Swapping side chains on a minibinder for DNA polymerase III subunit alpha

The target is DNA polymerase III subunit alpha from Mycobacteriales, possibly a single domain of it.

Target sequence: MRVGGILASVNRRVNKNGMPWASAQLEDLTGGIEVMFFPHTYSSYGADIVDDAVVLVNAKVAVRDDRIALIANDLTVPDFSNAEVERPLAVSLPTRQCTFDKVSALKQVLARHPGTSQVHLRLISGDRITTLALDQSLRVTPSPALMGDLKELLGPGCLGS

Starting binder: SDDEYGDFYEEYEKDMDKRAERLIKEAEEKFGVKFSEEEKEIYAFVIKMLFVPKPVSVIDLNQ

The two are predicted to dock like this:
Amino acid sequence: MRVGGILASVNRRVNKNGMPWASAQLEDLTGGIEVMFFPHTYSSYGADIVDDAVVLVNAKVAVRDDRIALIANDLTVPDFSNAEVERPLAVSLPTRQCTFDKVSALKQVLARHPGTSQVHLRLISGDRITTLALDQSLRVTPSPALMGDLKELLGPGCLGS
Amino acid sequence: SDDEYGDFYEEYEKDMDKRAERLIKEAEEKFGVKFSEEEKEIYAFVIKMLFVPKPVSVIDLNQ
């Protein structure tokens, strides 16, 4: 369902995997309801999840012990526009290296270099290459610093195509 | 107070698991491949960690 309102009482949290998320009150003319922005949504919209923000939220209704809350799937802020991307940055990662620590470190590297370029992750399993287009929250600014960080984490061959 | 969010977080994680499984199945169908169980486990993990990325290609170099 899509719900409009004003965010209040924003509370930033971290889950067991070190991923940030938030809870807030979504208020309108009739009252307020608690909304949770779990890591998937928070990673994409966290800069907009602030007190007094006017937002539209696409959310799932959750009911527990007569409590009603919203689990947000996305957030829209009026007049916000996306920049166009030119070329995706390709990053290769062997599936044998897809550990929690390595994938978390990759995400942190990308998050340190925010921008408008989409990242394509090439998962290499033997003779198979599976390519994933990463979420908009992980778009980057390609730079020598980013390339250096990626090569340090994944080895010098990660950027070859 | 903090304990009351655990049930909501569990529902969120179950939804992420379902989304990952659906994306993997859709990729098998779209690209005409079958993933091994090891591949599916790794892809589901990556999909959840990297916020449900979109599969764009699968290439078998020996095929």
């Amino acid at each position: 369902m899509r719900v409009g309102g004003i965010l209040a009482s924003v509370n930033r949290r971290v889950n067991k995997n070190g991923m940030p998320w938030a809870s807030a009150q979504l208020e309108d003319l009739t009252g307020g309801i608690e909304v949770m922005f779990f890591p998937h949504t928070y990673s994409s919209y966290g800069a907009d999840i602030v007190d007094d923000a006017v937002v539209l939220v696409n959310a799932k209704v959750a009911v527990r012990d007569d409590r009603i809350a919203l689990i947000a799937n996305d957030l829209t802020v009026p007049d916000f526009s996306n920049a166009e991307v030119e070329r995706p940055l390709a990053v290769s990662l062997p599936t044998r290296q897809c550990t929690f620590d390595k994938v978390s470190a990759l995400k942190q590297v990308l998050a340190r270099h925010p921008g408008t370029s989409q990242v394509h992750l090439r998962l290499i399993s033997g003779d198979r290459i599976t390519t994933l287009a990463l979420d908009q929250s992980l778009r980057v600014t390609p730079s020598p610093a980013l390339m250096g960080d990626l090569k340090e984490l994944l080895g010098p061959g990660c950027l070859g195509s | 107070s903090d304990d009351e969010y655990g049930d909501f977080y569990e529902e969120y994680e179950k939804d992420m698991d379902k989304r990952a499984e659906r994306l993997i199945k859709e990729a098998e169908e779209k690209f005409g491949v079958k993933f091994s169980e090891e591949e599916k486990e790794i892809y589901a993990f990556v999909i959840k960690m990297l916020f449900v990325p979109k599969p764009v290609s699968v290439i078998d170099l020996n095929q």

Nothing here is measured: every structure and every effect on binding is a computed prediction.

Problem: The binder's glutamate 41, in its second helix, makes no lasting target contact. Is swapping it to lysine predicted to improve binding?

Solution: No, it's roughly neutral. Lysine makes no steady contact either, which probably explains why reversing the charge matters so little. The starting design stays.

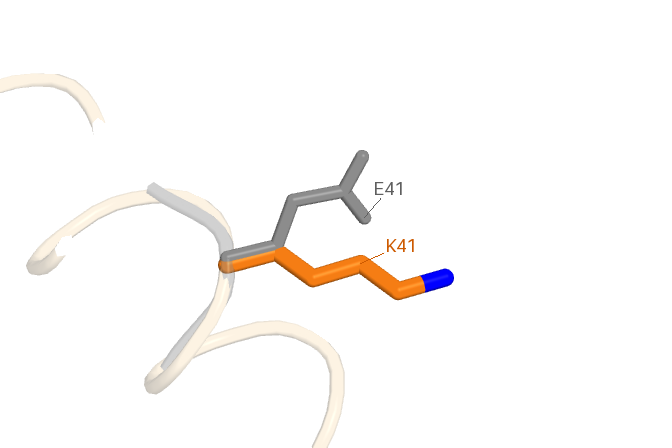
Glutamate 41 to lysine, with no target residue near enough to draw; close-ups show old side chains in gray, new ones in orange and target residues in blue. Dashes in these pictures mark polar contacts in a single prediction; only those that persist from model to model count as bonds in the text.

Problem: The binder's Arg19, in the first helix, has no steady contact, while Leu50, in the second, rests against the target's Val103, Lys107, Leu134 and Leu138. Estimate whether arginine 19 to lysine plus leucine 50 to isoleucine improves, impairs or maintains binding.

Solution: It likely impairs it, and both swaps are dropped. The variant cannot be placed reliably on the target. Isoleucine branches closer to the backbone and may fit leucine's pocket poorly, though the two swaps are not separated.

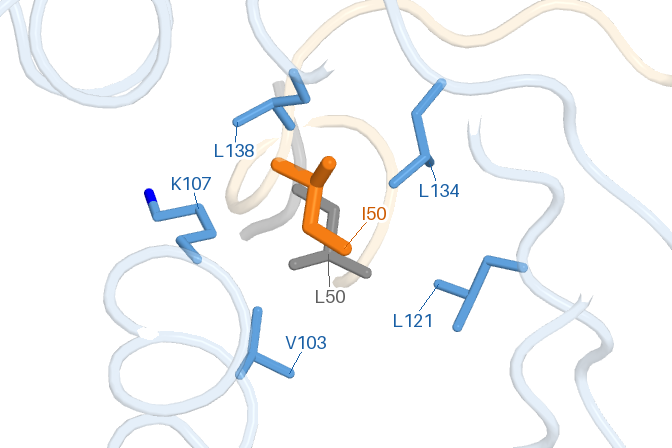
Leucine 50 to isoleucine, with the target's Val103, Lys107, Leu121, Leu134 and Leu138.

Problem: Val46, in the binder's second helix, lies against the target's Cys98 and Leu123. For the valine 46 to threonine variant, which way does predicted binding move?

Solution: It stays about level, and valine remains. Threonine keeps the target's Leu123 and trades Cys98 for Leu132, while contacts along the following binder loop reshuffle. Its similar size and shape may make up for bringing a hydroxyl into nonpolar surroundings.

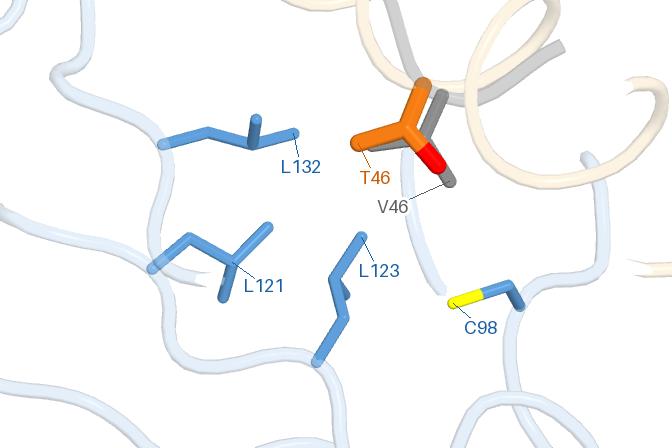
Valine 46 to threonine, with the target's Cys98, Leu121, Leu123 and Leu132.

Problem: The binder's loop residue Pro53 touches the target's Leu132 and Leu134, and its strand residue Ile59 pairs backbones with the target's Ile129. Will proline 53 to alanine plus isoleucine 59 to asparagine let it engage more strongly?

Solution: Yes, far more strongly in the prediction, and this becomes the best design so far. Ala53 forms a backbone hydrogen bond with the target's Ala133, and Asn59 preserves the strand pairing. The binder's Val52 and Val56 gain contact with the target's Leu132, as Pro55 loses it. A more flexible loop may settle better, but neither swap can take the credit alone.

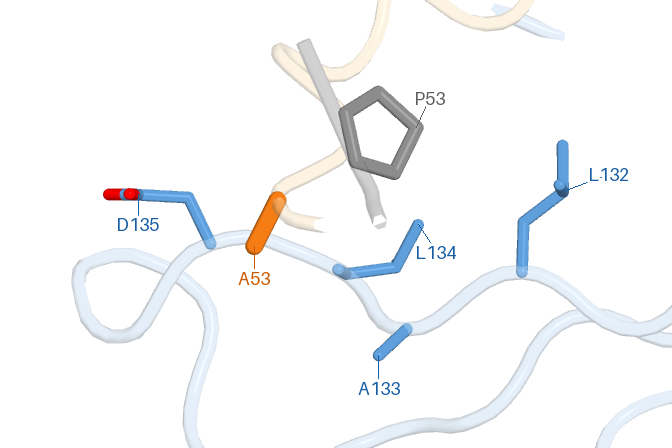
Proline 53 to alanine, with the target's Leu132, Ala133, Leu134 and Asp135.

Problem: In the binder's loops, Phe35 leans on the target's Arg128, and Leu61 touches the target's Asp127 and bonds to its backbone. Say whether phenylalanine 35 to arginine with leucine 61 to phenylalanine hurts or helps.

Solution: It hurts predicted binding badly, so neither is kept. Phe61 retains the backbone bond and adds the target's Ile129. Arg35 hydrogen-bonds to the target's Thr130 but brings positive charge beside Arg128, which loses its salt bridge to the binder's Glu39. Repulsion is a plausible cause, though Phe61 may contribute.

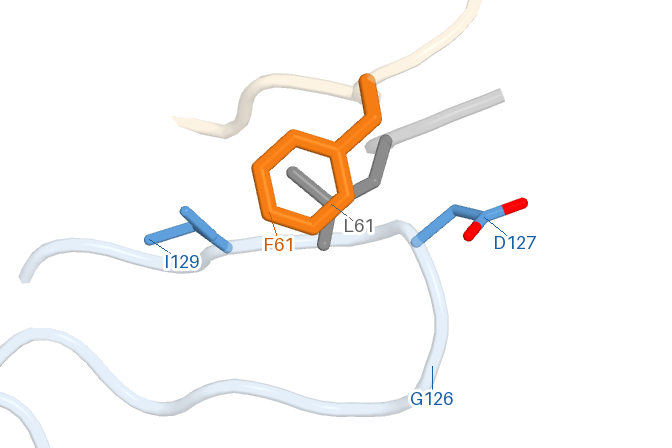
Leucine 61 to phenylalanine, with the old binder laid onto the new pose, near the target's Gly126, Asp127 and Ile129.

Problem: The binder's Pro55, just before its strand, only grazes the target's Thr131 and Leu132. What happens to binding with proline 55 to phenylalanine?

Solution: Predicted binding improves, giving a new best design so far. The ring lies on the target's Thr130 and Leu132, probably covering surface that proline is too small to reach. Farther away, the binder's Asp2 gains a salt bridge with the target's Arg13.

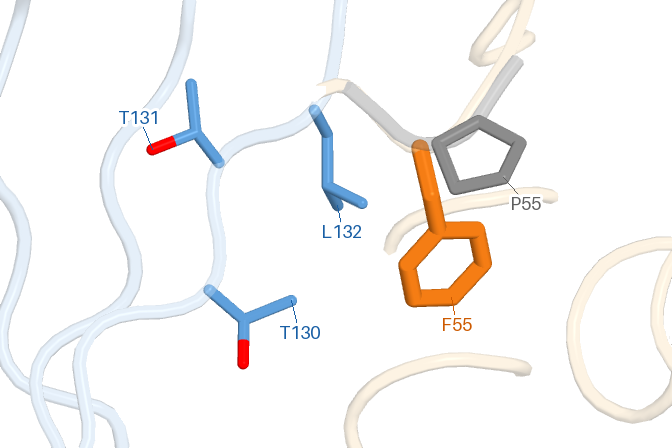
Proline 55 to phenylalanine, with the old binder laid onto the new pose, beside the target's Thr130, Thr131 and Leu132.

Problem: Near the binder's N-terminus, Asp2 holds that salt bridge, and Glu4 brushes the target's Arg13 and Arg67. Does aspartate 2 to tyrosine plus glutamate 4 to tyrosine improve predicted binding?

Solution: No, it's roughly neutral, and neither carries forward. Tyr2 finds no steady partner, while Tyr4 hydrogen-bonds to the target's Glu34 and rests on Arg67. The gains and losses may cancel.

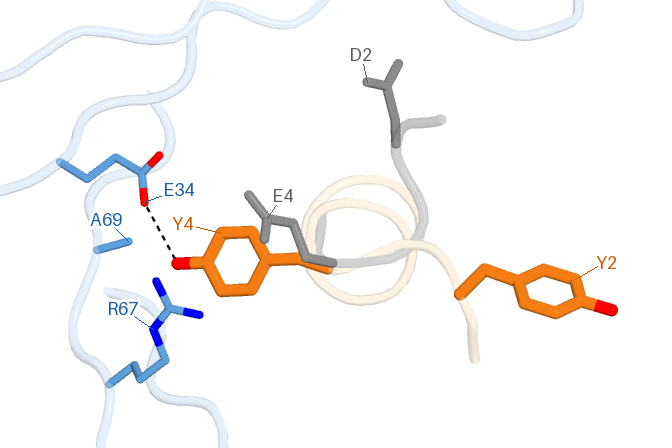
Aspartate 2 and glutamate 4 to tyrosine, with the old binder laid onto the new pose, near the target's Glu34, Arg67 and Ala69.

Problem: The binder's Leu50 sits among the target's Val103, Lys107, Leu134 and Leu138. Estimate the effect of leucine 50 to lysine.

Solution: It likely impairs binding, so leucine stays. Lys50 instead meets the target's His40 and the backbone of Asn73, and the binder's Val46 loses its hold on the target's Cys98 and Leu123. A largely nonpolar pocket bordered by a lysine is presumably a poor home for positive charge.

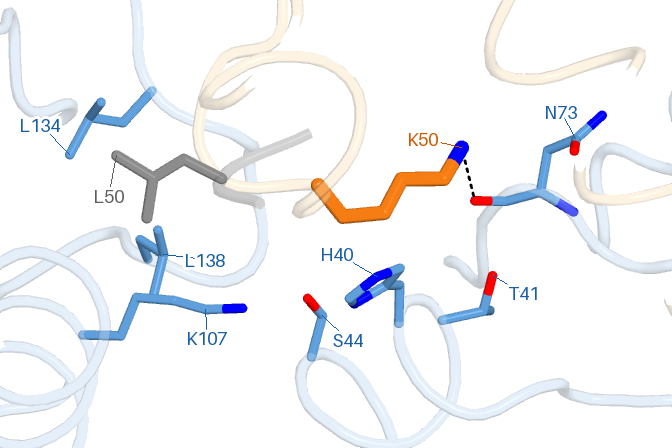
Leucine 50 to lysine, with the target's His40, Thr41, Ser44, Asn73, Lys107, Leu134 and Leu138.

Problem: In the same helix, the binder's Lys48 makes a backbone hydrogen bond to the target's His40, and Leu50 fills its pocket. For lysine 48 to leucine with leucine 50 to lysine, which way does predicted binding move?

Solution: Sharply downward, and the variant is discarded. No dependable binding arrangement emerges. Lys50 is unfavorable on its own, and a leucine two places earlier evidently does not rescue it and may add to the damage.

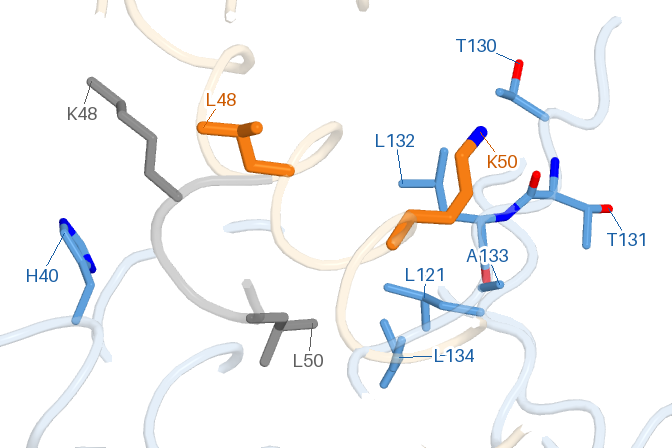
Leucine 50 to lysine and lysine 48 to leucine, laid onto the earlier design's pose, with the target's His40, Leu121 and Thr130 through Leu134.

Problem: The binder's Glu13, in the first helix, skims the target's His40, and Glu39, in the second, forms a salt bridge with the target's Arg128. Will glutamate 13 to aspartate plus glutamate 39 to aspartate strengthen engagement?

Solution: No, predicted binding is far weaker, and both glutamates stay. The binder's position becomes uncertain, leaving no contacts to interpret. Aspartate keeps the charge but may be too short for the salt bridge, and it is also less comfortable in helices, which could matter at either site.

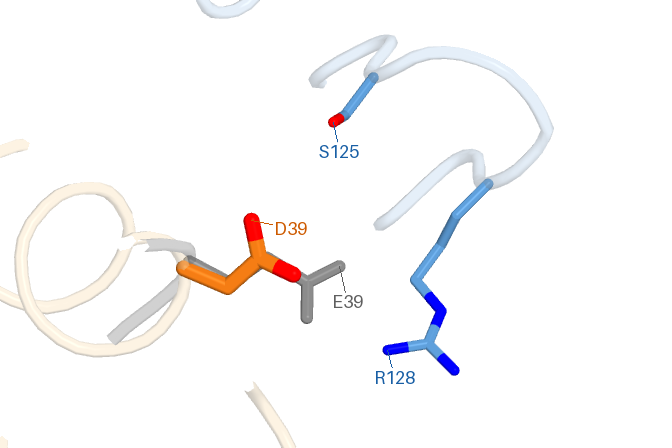
Glutamate 39 to aspartate, laid onto the earlier design's pose, with the target's Ser125 and Arg128.

Problem: Phe45, in the binder's second helix, covers the target's Thr99, Phe100 and Val103, while Ala53 bonds to the backbone of the target's Ala133. Say whether phenylalanine 45 to alanine with alanine 53 to arginine hurts or helps.

Solution: Neither, by the prediction, so the best design so far stands. Ala45 gives up the ring's contacts. Arg53 keeps the backbone bond, adds hydrogen bonds to the target's Gln118 and Leu134, and lies against Asp135. One swap may offset the other, so Phe45 is not shown to be dispensable.

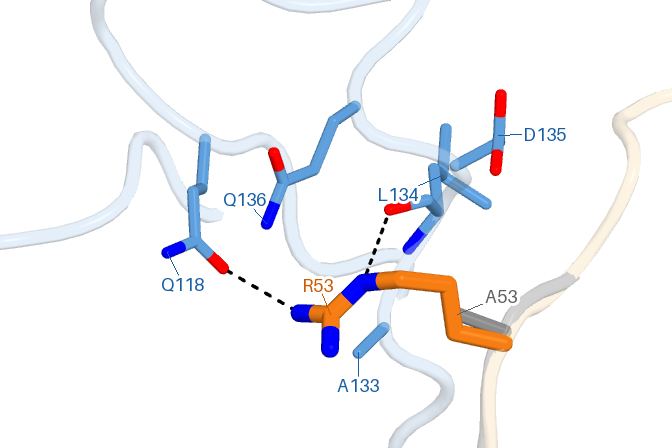
Alanine 53 to arginine, with the target's Gln118, Ala133, Leu134, Asp135 and Gln136.

Problem: Phe8, in the binder's first helix, nestles among the target's Met36, Phe38, Ala62, Arg64, Arg67 and Ala69, and Glu39 pairs with the target's Arg128. What happens with phenylalanine 8 to isoleucine plus glutamate 39 to lysine?

Solution: Predicted binding deteriorates greatly, and both are left behind. The variant has no trustworthy placement. Lysine would replace attraction to Arg128 with repulsion, and isoleucine may underfill the ring's site; either could be responsible.

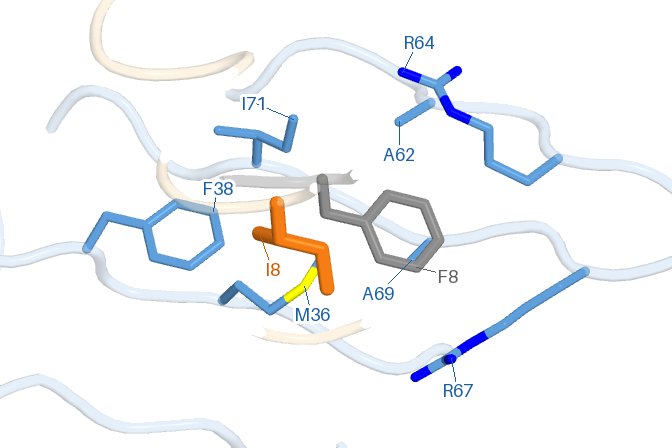
Phenylalanine 8 to isoleucine, laid onto the earlier design's pose, with the target's Met36, Phe38, Ala62, Arg64, Arg67, Ala69 and Ile71.

Problem: In the binder's loop, Phe51 touches the target's Asp135 and bonds to its backbone, and Ala53 bonds to the backbone of the target's Ala133. Does phenylalanine 51 to asparagine plus alanine 53 to proline improve predicted binding?

Solution: Yes, and this is now the best design so far. Both backbone bonds go, but Asn51 stays against Asp135, Pro53 rests on the target's Ala133 and Leu134, and the binder's Val46 gains the target's Leu132. A polar residue may suit the neighboring aspartate, though the swaps are not separated. Proline's return cautions against crediting the earlier gain to alanine alone.

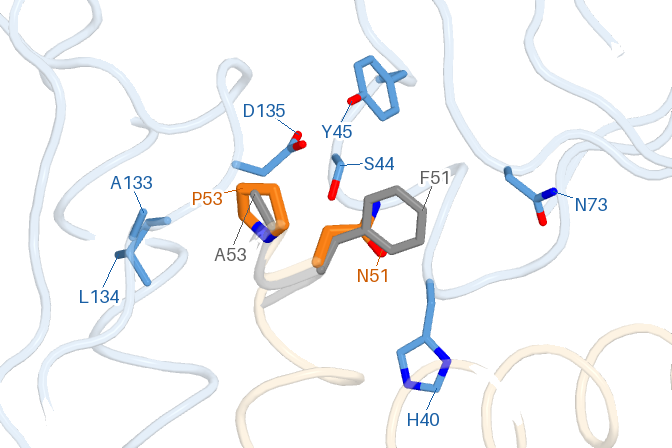
Phenylalanine 51 to asparagine and alanine 53 to proline, with the target's His40, Ser44, Tyr45, Asn73, Ala133, Leu134 and Asp135.

Problem: The binder's Asn59 pairs backbones with the target's Ile129. Estimate the effect of asparagine 59 to glutamate.

Solution: It likely maintains binding, and asparagine stays. Glutamate makes the same backbone bond, as isoleucine does, suggesting that this pairing depends little on the side chain.

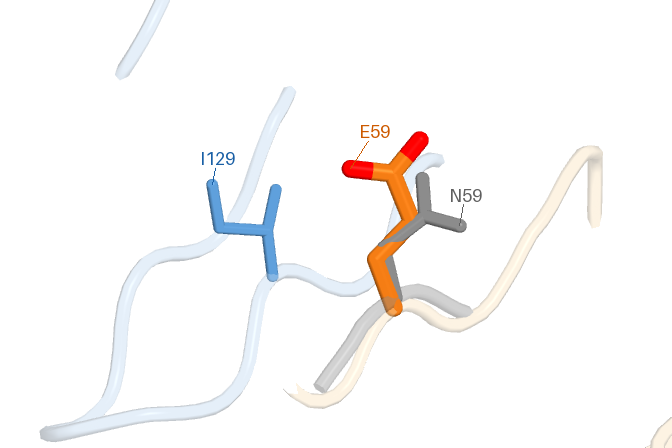
Asparagine 59 to glutamate, with the target's Ile129.

Problem: In the binder's first helix, Glu4 grazes the target's Arg67, while Tyr12 rests on the target's Phe38 and Ile71 and hydrogen-bonds to Thr41. For glutamate 4 to aspartate with tyrosine 12 to valine, which way does predicted binding move?

Solution: Neither way appreciably, and the swaps are not adopted. Both new residues lack steady contacts. The contacts do not explain why losing tyrosine costs so little.

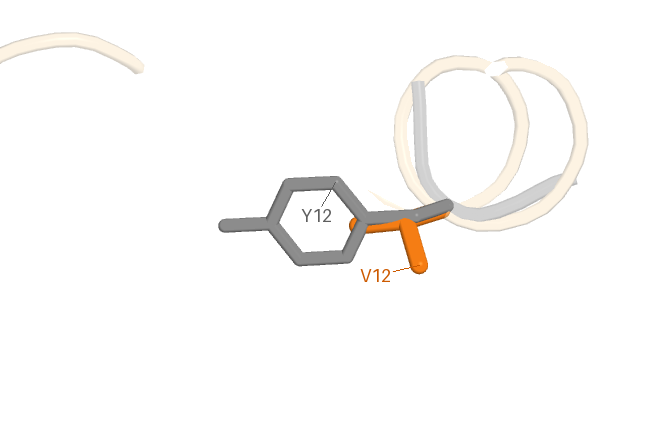
Tyrosine 12 to valine, with the old binder laid onto the new pose and no target residue near enough to draw.

Problem: The binder's Phe8 touches the target's Met36, Phe38, Ala62, Arg64, Ala69 and Ile71. Will phenylalanine 8 to leucine strengthen engagement?

Solution: No, predicted binding is about as strong, and phenylalanine remains. Leucine keeps only Phe38 and Arg64, but the binder's Glu4 and Tyr5 also reach Arg64, perhaps compensating.

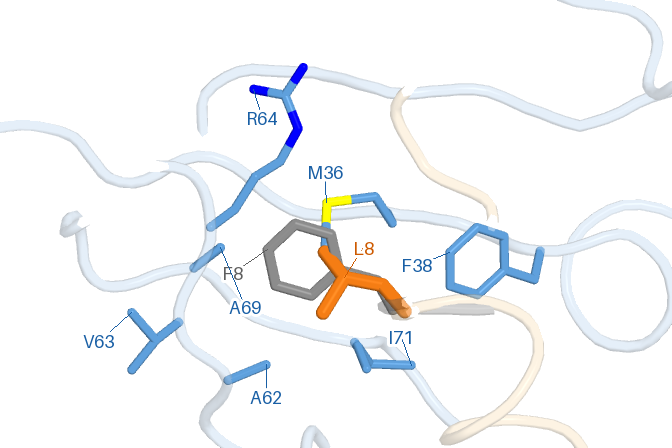
Phenylalanine 8 to leucine, with the target's Met36, Phe38, Ala62, Val63, Arg64, Ala69 and Ile71.

The best design overall carries phenylalanine 51 to asparagine, proline 55 to phenylalanine and isoleucine 59 to asparagine. It is predicted to bind far better than the start, with a confidently modelled interface.

Final binder: SDDEYGDFYEEYEKDMDKRAERLIKEAEEKFGVKFSEEEKEIYAFVIKMLNVPKFVSVNDLNQ

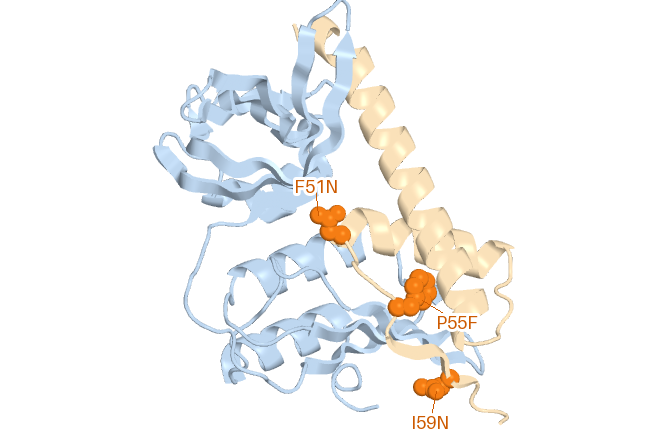
The final complex, with the target in pale blue, the binder in pale orange and side chains that differ from the start as orange spheres.

The predictions favor a binder whose second helix presents nonpolar side chains at 42, 45, 46, 49 and 50 to the target's surface around Cys98, Phe100, Val103, Leu123 and Leu134. Leucine is preferred to lysine at 50, while 46 tolerates threonine. The binder's residues 54 to 61 run along the target's Asp127 to Ala133 through backbone hydrogen bonds, with latitude at 59. Phenylalanine at 55 is the one swap predicted to help by itself, and asparagine 51 with proline 53 is favored as a pair.

Around the target's Arg128, the predictions favor keeping the binder's Phe35, Glu39 and Asp60, and avoiding positive charge or a shorter acid at 39, although that evidence comes from paired swaps. The first helix lays aromatic side chains near the target's Phe38 and Ile71, but appears more forgiving, accepting leucine at 8 and, in a paired swap, valine at 12.